The target was a hemerythrin domain-containing protein from Actinomycetes: MSTDAIVLLKEDHREIKAAFRRFQETGKNAHATKGRLVEKIIELLTVHTYTENEVMYPEVRGLLPALEGDILESYEEHHVVDLLVMELAALPPEAERFDAKTAVLIENVEHHIDEEEQEWFP

The starting binder was a nanobody: QVQLQESGGGLVQAGGSLRLSCAASGSSFGIVGMDWDRQAPGKQRELVATITGWGRTYYADSVKGRFTISRDNAKNTVYLQMNSLKPEDTAVYYCNAERWLRVEPPKNYWGQGTQVTVSS

The two are predicted to dock like this:
């Protein structure tokens, strides 16, 4: 995997985390802002997950067979994120569970990102 | 790099209707939503209505059921249909576009505003 690809993935991670921060800083009743932010978050995650599933993970599997189990787990983590994204996209921002579902999405994505950056990209 | 031009304001009697238009020019890359805000004399600017890139709409409680935001992508224009107008709707109405670029803070582009005056 090229150093340039890792740099681009880290830049995506920073953009995603910045969007998470903005959501967490948004007031409880700012539903319009939350809706706009979640739309952006979903777009960022969809593109990023696609890039990892279709480009990065196949490359790493080919180059580093010892990581096969970790890669398969990462595919499943993306599947969980995709399910949360699909459910969240169907919720209006004023829905009772909107904030909680977004918080769970954020937690899962940040955990996944941190594992990639701390244990994989080295 | 985004220019916004409002039109359609004016004087109207209570109970009447107006349709505001906001024509956008320049690059639409990174636009995550467009808003109508208003500012009455002596008051802070407040959000009236928003439409997201996905077409979802949100309204301030004070205008729900009376105002409708919509978008014509072919004309690059956002509209605010204002029905059942009240004197408290009197304000300068501003169009805003919010643009996101990667990790930079979001940028907001504002039009010059259009005056709406509702007489009793």
């Amino acid at each position: 995997m090229s150093t340039d690809a890792i740099v681009l993935l880290k830049e995506d991670h920073r953009e995603i985390k910045a969007a998470f921060r903005r959501f967490q800083e948004t007031g409880k009743n700012a539903h319009a802002t939350k809706g706009r932010l979640v739309e952006k978050i979903i777009e960022l995650l969809t593109v990023h997950t696609y890039t990892e599933n279709e480009v990065m993970y196949p490359e790493v599997r080919g180059l580093l067979p010892a990581l096969e189990g970790d890669i398969l787990e990462s595919y499943e983590e993306h599947h969980v994120v995709d399910l949360l994204v699909m459910e969240l996209a169907a919720l209006p921002p004023e829905a009772e569970r909107f904030d909680a579902k977004t918080a769970v999405l954020i937690e899962n994505v940040e955990h996944h990102i941190d594992e990639e950056e701390q244990e994989w990209f080295p | 790099q985004v220019q916004l031009q409002e039109s359609g304001g004016g004087l109207v009697q209570a109970g009447g209707s107006l349709r505001l238009s906001c024509a956008a020019s320049g690059s639409s890359f990174g636009i995550v939503g467009m808003d109508w805000d208003r500012q009455a004399p002596g008051k802070q600017r407040e959000l009236v209505a928003t439409i997201t890139g996905w077409g979802r709409t949100y309204y301030a409680d004070s205008v729900k059921g009376r105002f409708t935001i919509s978008r014509d992508n072919a004309k690059n224009t956002v509209y605010l249909q204002m029905n059942s107008l009240k004197p408290e709707d009197t304000a300068v109405y501003y169009c805003n576009a919010e643009r996101w670029l990667r990790v930079e803070p979001p940028k907001n582009y504002w039009g010059q505003g259009t005056q709406v005056t509702v007489s009793s």

The site was mostly helical, taking in the target's Glu15 to Arg22, His31 to Leu44, and Leu88 onward into the loop around Pro93. Both chains are numbered sequentially, with no antibody scheme. The structures and binding effects you will see were computed, and none is an experimental finding. Each mutant was compared with the baseline, the best design up to that point.

## Position 34

Were the binder to take on M34E, the predicted result would be essentially no change in binding. Methionine and glutamate alike only grazed the target's Arg36 from CDR1, so the new charge found no salt bridge. We kept the baseline.

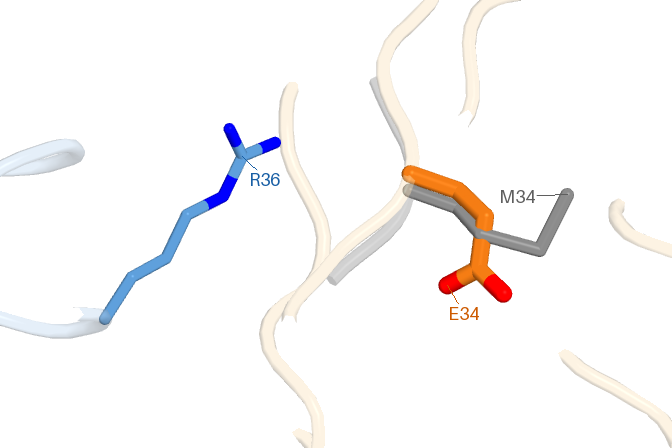
M34E beside Arg36, with the old side chain gray, the new one orange and target residues blue. Each close-up shows one of several predicted models, with close polar atoms joined by dashes; the description keeps to bonds found in a majority of the models.

## Position 54

Model output for W54Y: greatly impaired binding. In CDR2, tryptophan had packed against the target's Glu39, Ile42 and Ala89 and hydrogen-bonded to Glu39 and Glu43. Tyrosine gave no reliable pose, perhaps because one ring covered that patch less well than two.

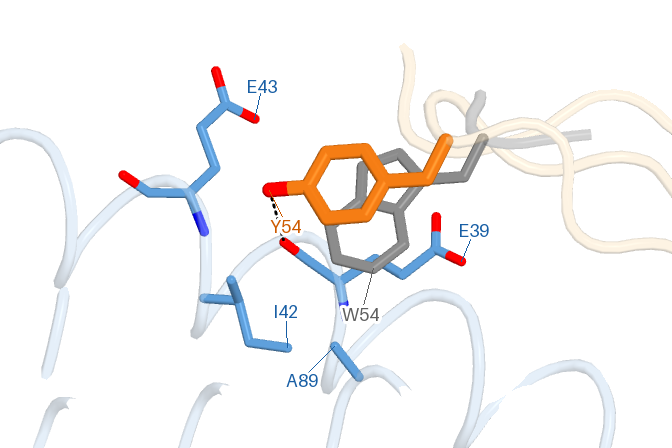
W54Y with the target's Glu39, Ile42, Glu43 and Ala89.

## Position 105

After P105E, the binder was predicted to bind tighter, and this became the baseline. The CDR3 proline had brushed the target's Arg22, and glutamate made no lasting contact. Elsewhere, binder Arg56 gained a salt bridge to target Glu39, binder Arg102 lost one to target Asp12, and packing shifted. Removing a rigid proline may have let the loop resettle.

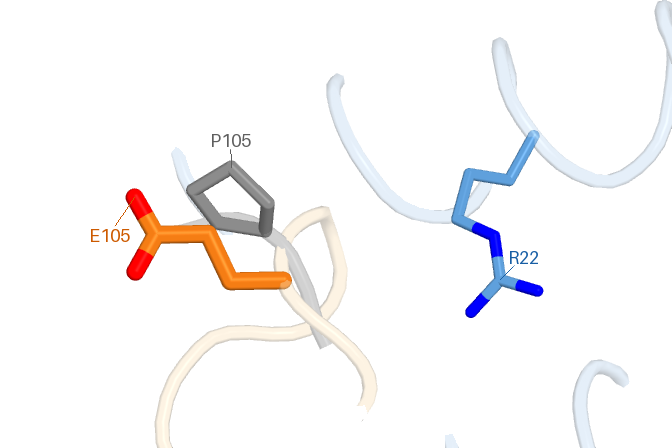
P105E near the target's Arg22.

## Position 104

With E104K, the predicted result was a loss of binding. This CDR3 glutamate had paired with the target's Arg14 while sitting near the like-charged Glu15. Lysine packed on target Ala18 instead, and apparently escaping the repulsion did not repay the lost salt bridge.

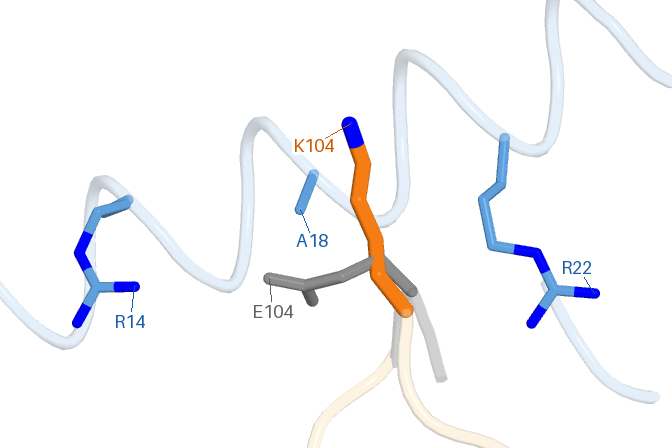
E104K with the target's Arg14, Ala18 and Arg22.

## Position 53

For G53L, the model reported impaired binding. Both residues made the same backbone hydrogen bond from CDR2 to the target's Glu39, so the contacts did not explain the loss. Leucine may simply have been too bulky.

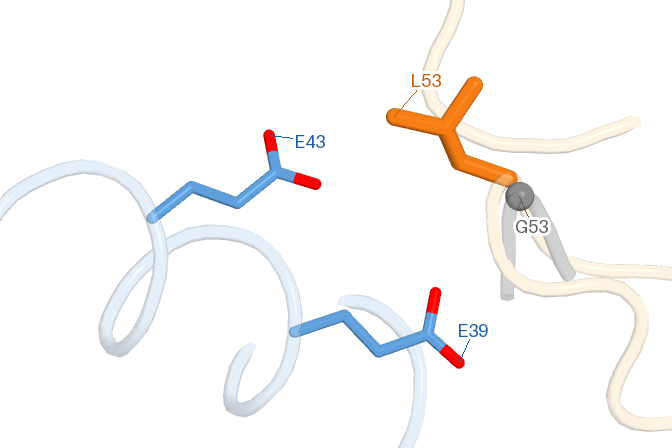
G53L with the target's Glu39 and Glu43.

## Position 103

After V103I, predicted binding stayed about as before, and so did the baseline. Valine in CDR3 had made backbone hydrogen bonds to the target's Glu15 and Arg22 and packed on Glu15, Ala18 and Ala19. Isoleucine, similarly branched and nonpolar, let go of Glu15 but kept the rest.

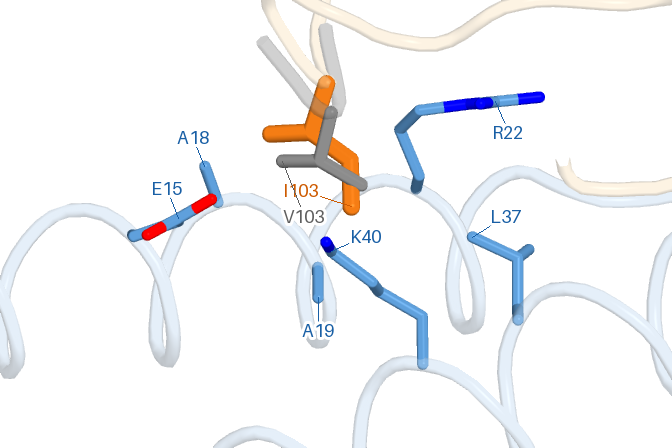
V103I with the target's Glu15, Ala18, Ala19 and Arg22.

## Position 103 again

Were the binder to take on V103H, we would expect a large loss of binding. Histidine gave up all of valine's contacts and merely grazed the target's Glu11, while binder Arg56 lost its salt bridge. A polar ring seemed a poor match for the small alanines on this helix.

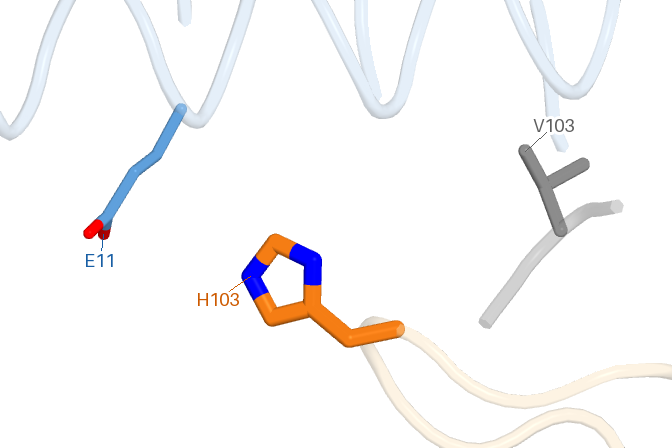
V103H near the target's Glu11, with the old binder laid onto the new pose.

## Position 56

Model output for R56E: severely impaired binding. The CDR2 arginine had bridged to the target's Glu39 and donated hydrogen bonds to the backbone of Ala89 and Leu91. Glutamate could do neither and would presumably repel Glu39; no convincing pose emerged.

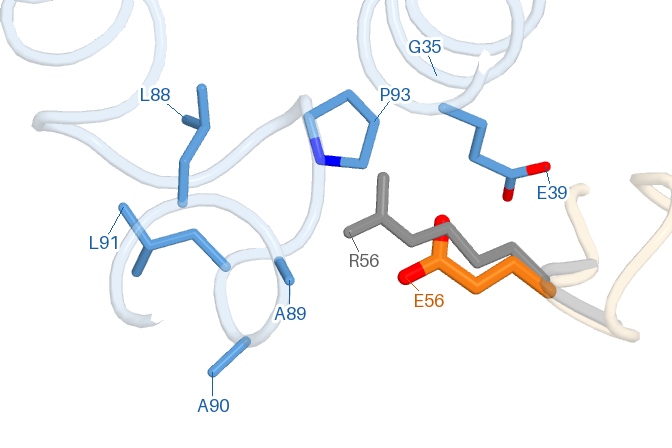
R56E laid onto the earlier design's pose, with the target's Glu39, Ala89 and Leu91.

## Position 58

After Y58F, the binder was expected to bind tighter, so we had a new baseline. Tyrosine in CDR2 had rested on the target's Ala32 and Pro93, and phenylalanine added His31 and Glu94. Shedding a hydroxyl with no evident partner probably let the ring sit closer.

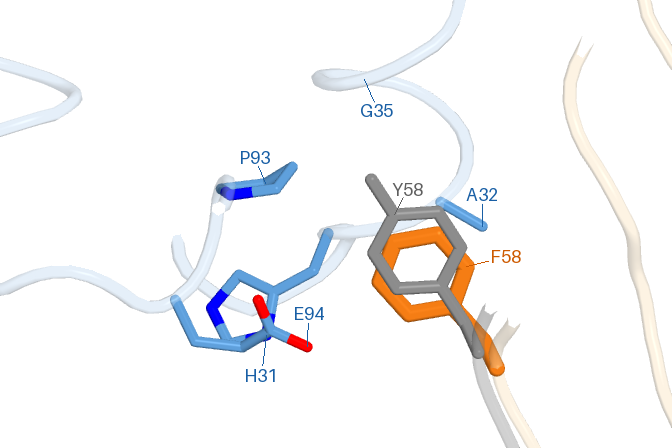
Y58F with the target's His31, Ala32, Pro93 and Glu94.

## Position 98

With E98W, the computed result was a steep loss of binding. The swap replaced a salt bridge from CDR3 to the target's Arg36 with a large neutral ring, and no dependable pose was found. Lost charge, added bulk or both could have been responsible.

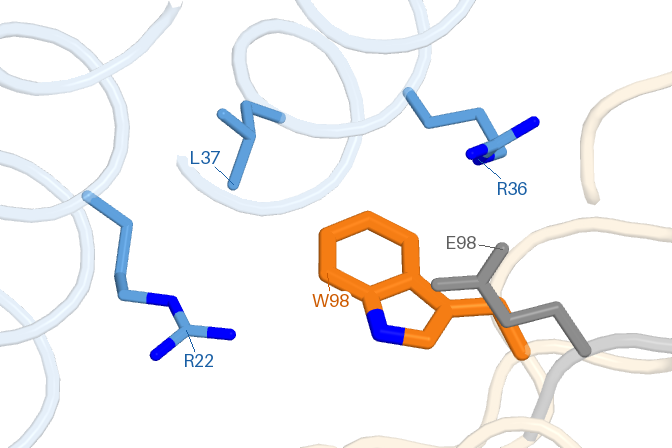
E98W with the target's Arg22, Arg36 and Leu37.

## Back to position 53

For G53P, the model reported greatly impaired binding, with no trustworthy pose. Proline lacks a backbone NH and restricts the chain, which plausibly disrupted the hydrogen bond glycine had made to the target's Glu39.

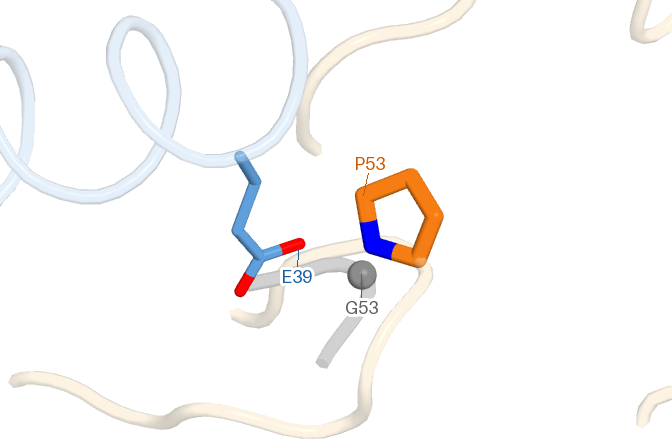
G53P beside the target's Glu39.

## Positions 54 and 56

After W54H+R56K, predicted binding was much looser. Histidine held on to the target's Glu39 but lost Ile42, Glu43 and Ala89. Lysine kept the bonds to the target's backbone but lost the Glu39 salt bridge and the packing on Pro93. Both swaps thinned the interface, so we could not blame either alone.

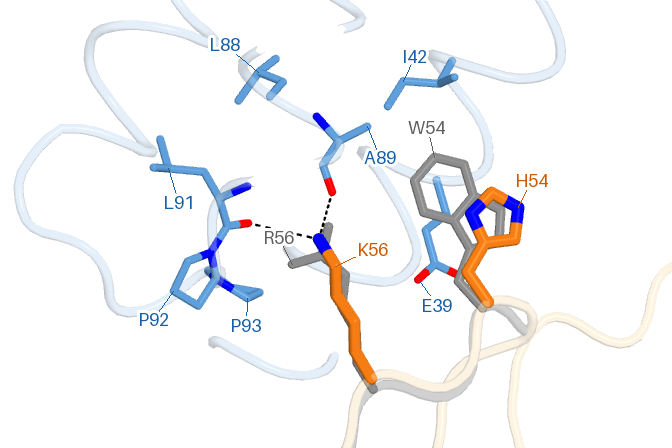
W54H+R56K with the target's Glu39, Ile42, Ala89, Leu91 and Pro93.

## Position 58 again

Were the binder to take on F58P, the predicted loss of binding would be large. The aromatic ring's packing shrank to a glancing touch on the target's Ala32, and binder Thr50 and Thr52 lost contacts with target Arg36. Proline may have distorted the strand as well.

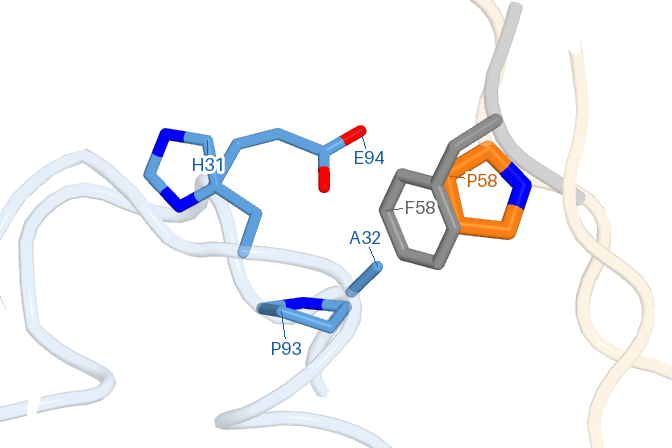
F58P with the target's His31, Ala32, Pro93 and Glu94.

## Positions 52 and 104

Model output for T52I+E104H: severely impaired binding, without a credible pose. Threonine in CDR2 had packed on the target's Arg36 and hydrogen-bonded to Glu39, a bond isoleucine's side chain cannot make. Histidine removed a negative charge near target Glu15. The missing hydroxyl was a reasonable suspect, but it was never tested alone.

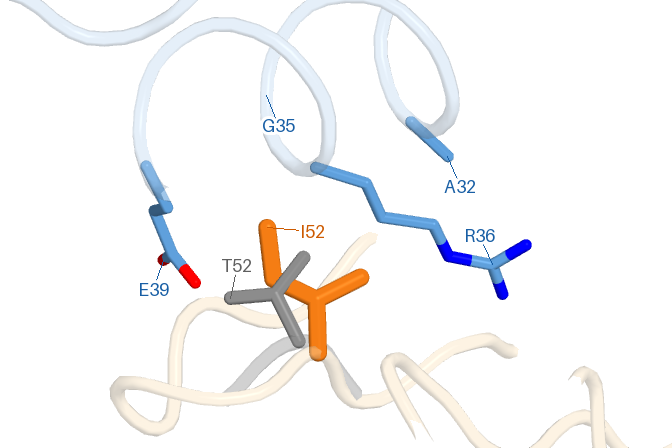
T52I with the target's Ala32, Gly35, Arg36 and Glu39.

## Positions 32 and 54

After V32L+W54Y, the binder was expected to bind far more loosely. In CDR1, leucine traded valine's faint touch on the target's Arg36 for packing on Lys40. Tyrosine kept tryptophan's contacts except the bond to target Glu43, and binder Trp100 came off Arg36. The earlier result for W54Y alone pointed to the tyrosine.

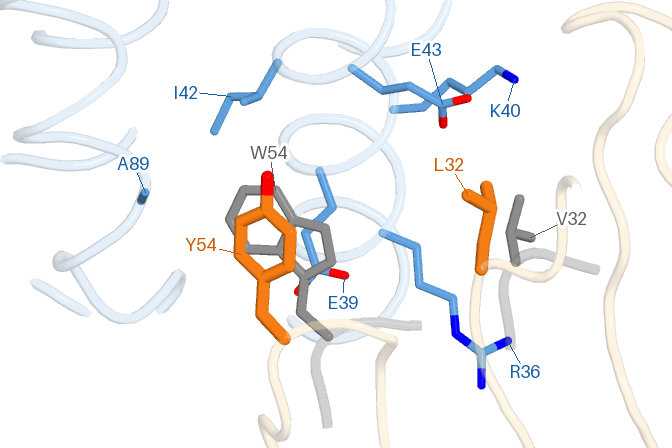
V32L+W54Y with the target's Arg36, Glu39, Lys40, Ile42, Glu43 and Ala89.

## Positions 35 and 53

With D35T+G53A, the predicted result was an improvement in binding, and both swaps entered the baseline. In CDR1, threonine turned a salt bridge with the target's Arg36 into a hydrogen bond, while alanine kept the backbone bond to Glu39. Binder Glu104 also gained packing on target Ala18. Perhaps binder Glu98 already supplied enough charge for Arg36, or alanine steadied CDR2; we could not separate the two.

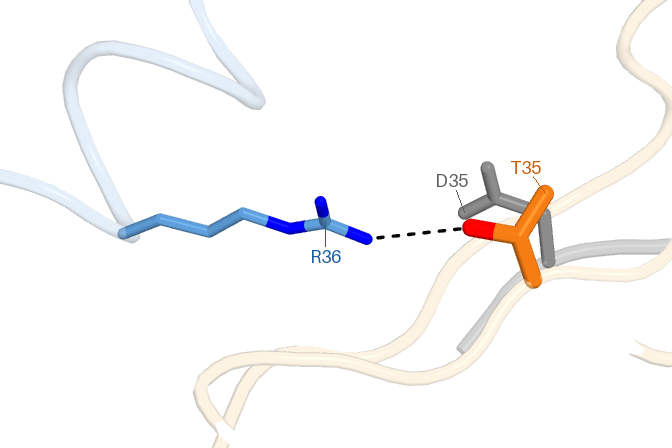
D35T beside the target's Arg36.

## Positions 53 and 54

For A53Y+W54L, the model reported impaired binding. Both backbone bonds to the target's Glu39 survived, but leucine no longer reached Ile42 or Ala89, and tyrosine added no contact. Either the lost packing or the bulk at 53 could have accounted for it.

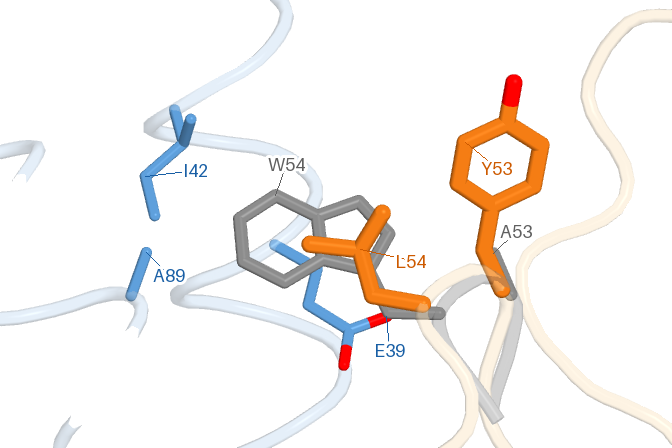
A53Y+W54L with the target's Glu39, Ile42 and Ala89.

## What the target wanted

The best design carried D35T+G53A+Y58F+P105E. It had a confidently modelled interface and was predicted to bind far better than the start: QVQLQESGGGLVQAGGSLRLSCAASGSSFGIVGMTWDRQAPGKQRELVATITAWGRTFYADSVKGRFTISRDNAKNTVYLQMNSLKPEDTAVYYCNAERWLRVEEPKNYWGQGTQVTVSS

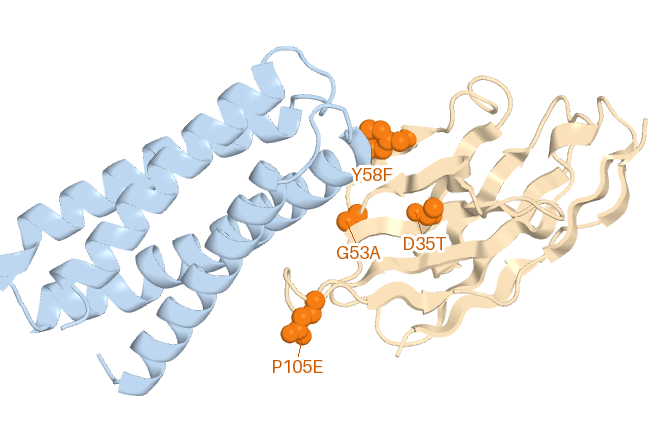
The whole final complex, target pale blue and binder pale orange, with side chains that differ from the start as orange spheres.

So what should you take away? The predictions favored a polar network around the target's Arg36 and Glu39. Arg36 took a salt bridge from binder Glu98 and hydrogen bonds from Thr35 and Thr50. Glu39 was held by binder Thr52, the backbone at 53 and 54, and Arg56, which also reached the target's backbone at Ala89 and Leu91.

Around that network they favored nonpolar packing: tryptophan at binder position 54 over target Ile42 and Ala89, phenylalanine at 58 over Ala32 and Pro93, and valine or isoleucine at 103 against Ala19. Binder Trp100, never varied, lay across target Arg22, Arg36, Leu37 and Lys40. Position 53 did best small, and glutamate beat proline at 105 without a steady contact of its own.

The predictions argued against reversing the charge at binder positions 56 or 104, shrinking Trp54, putting bulk at 53 or 98, placing histidine at 103, and introducing proline at 53 or 58.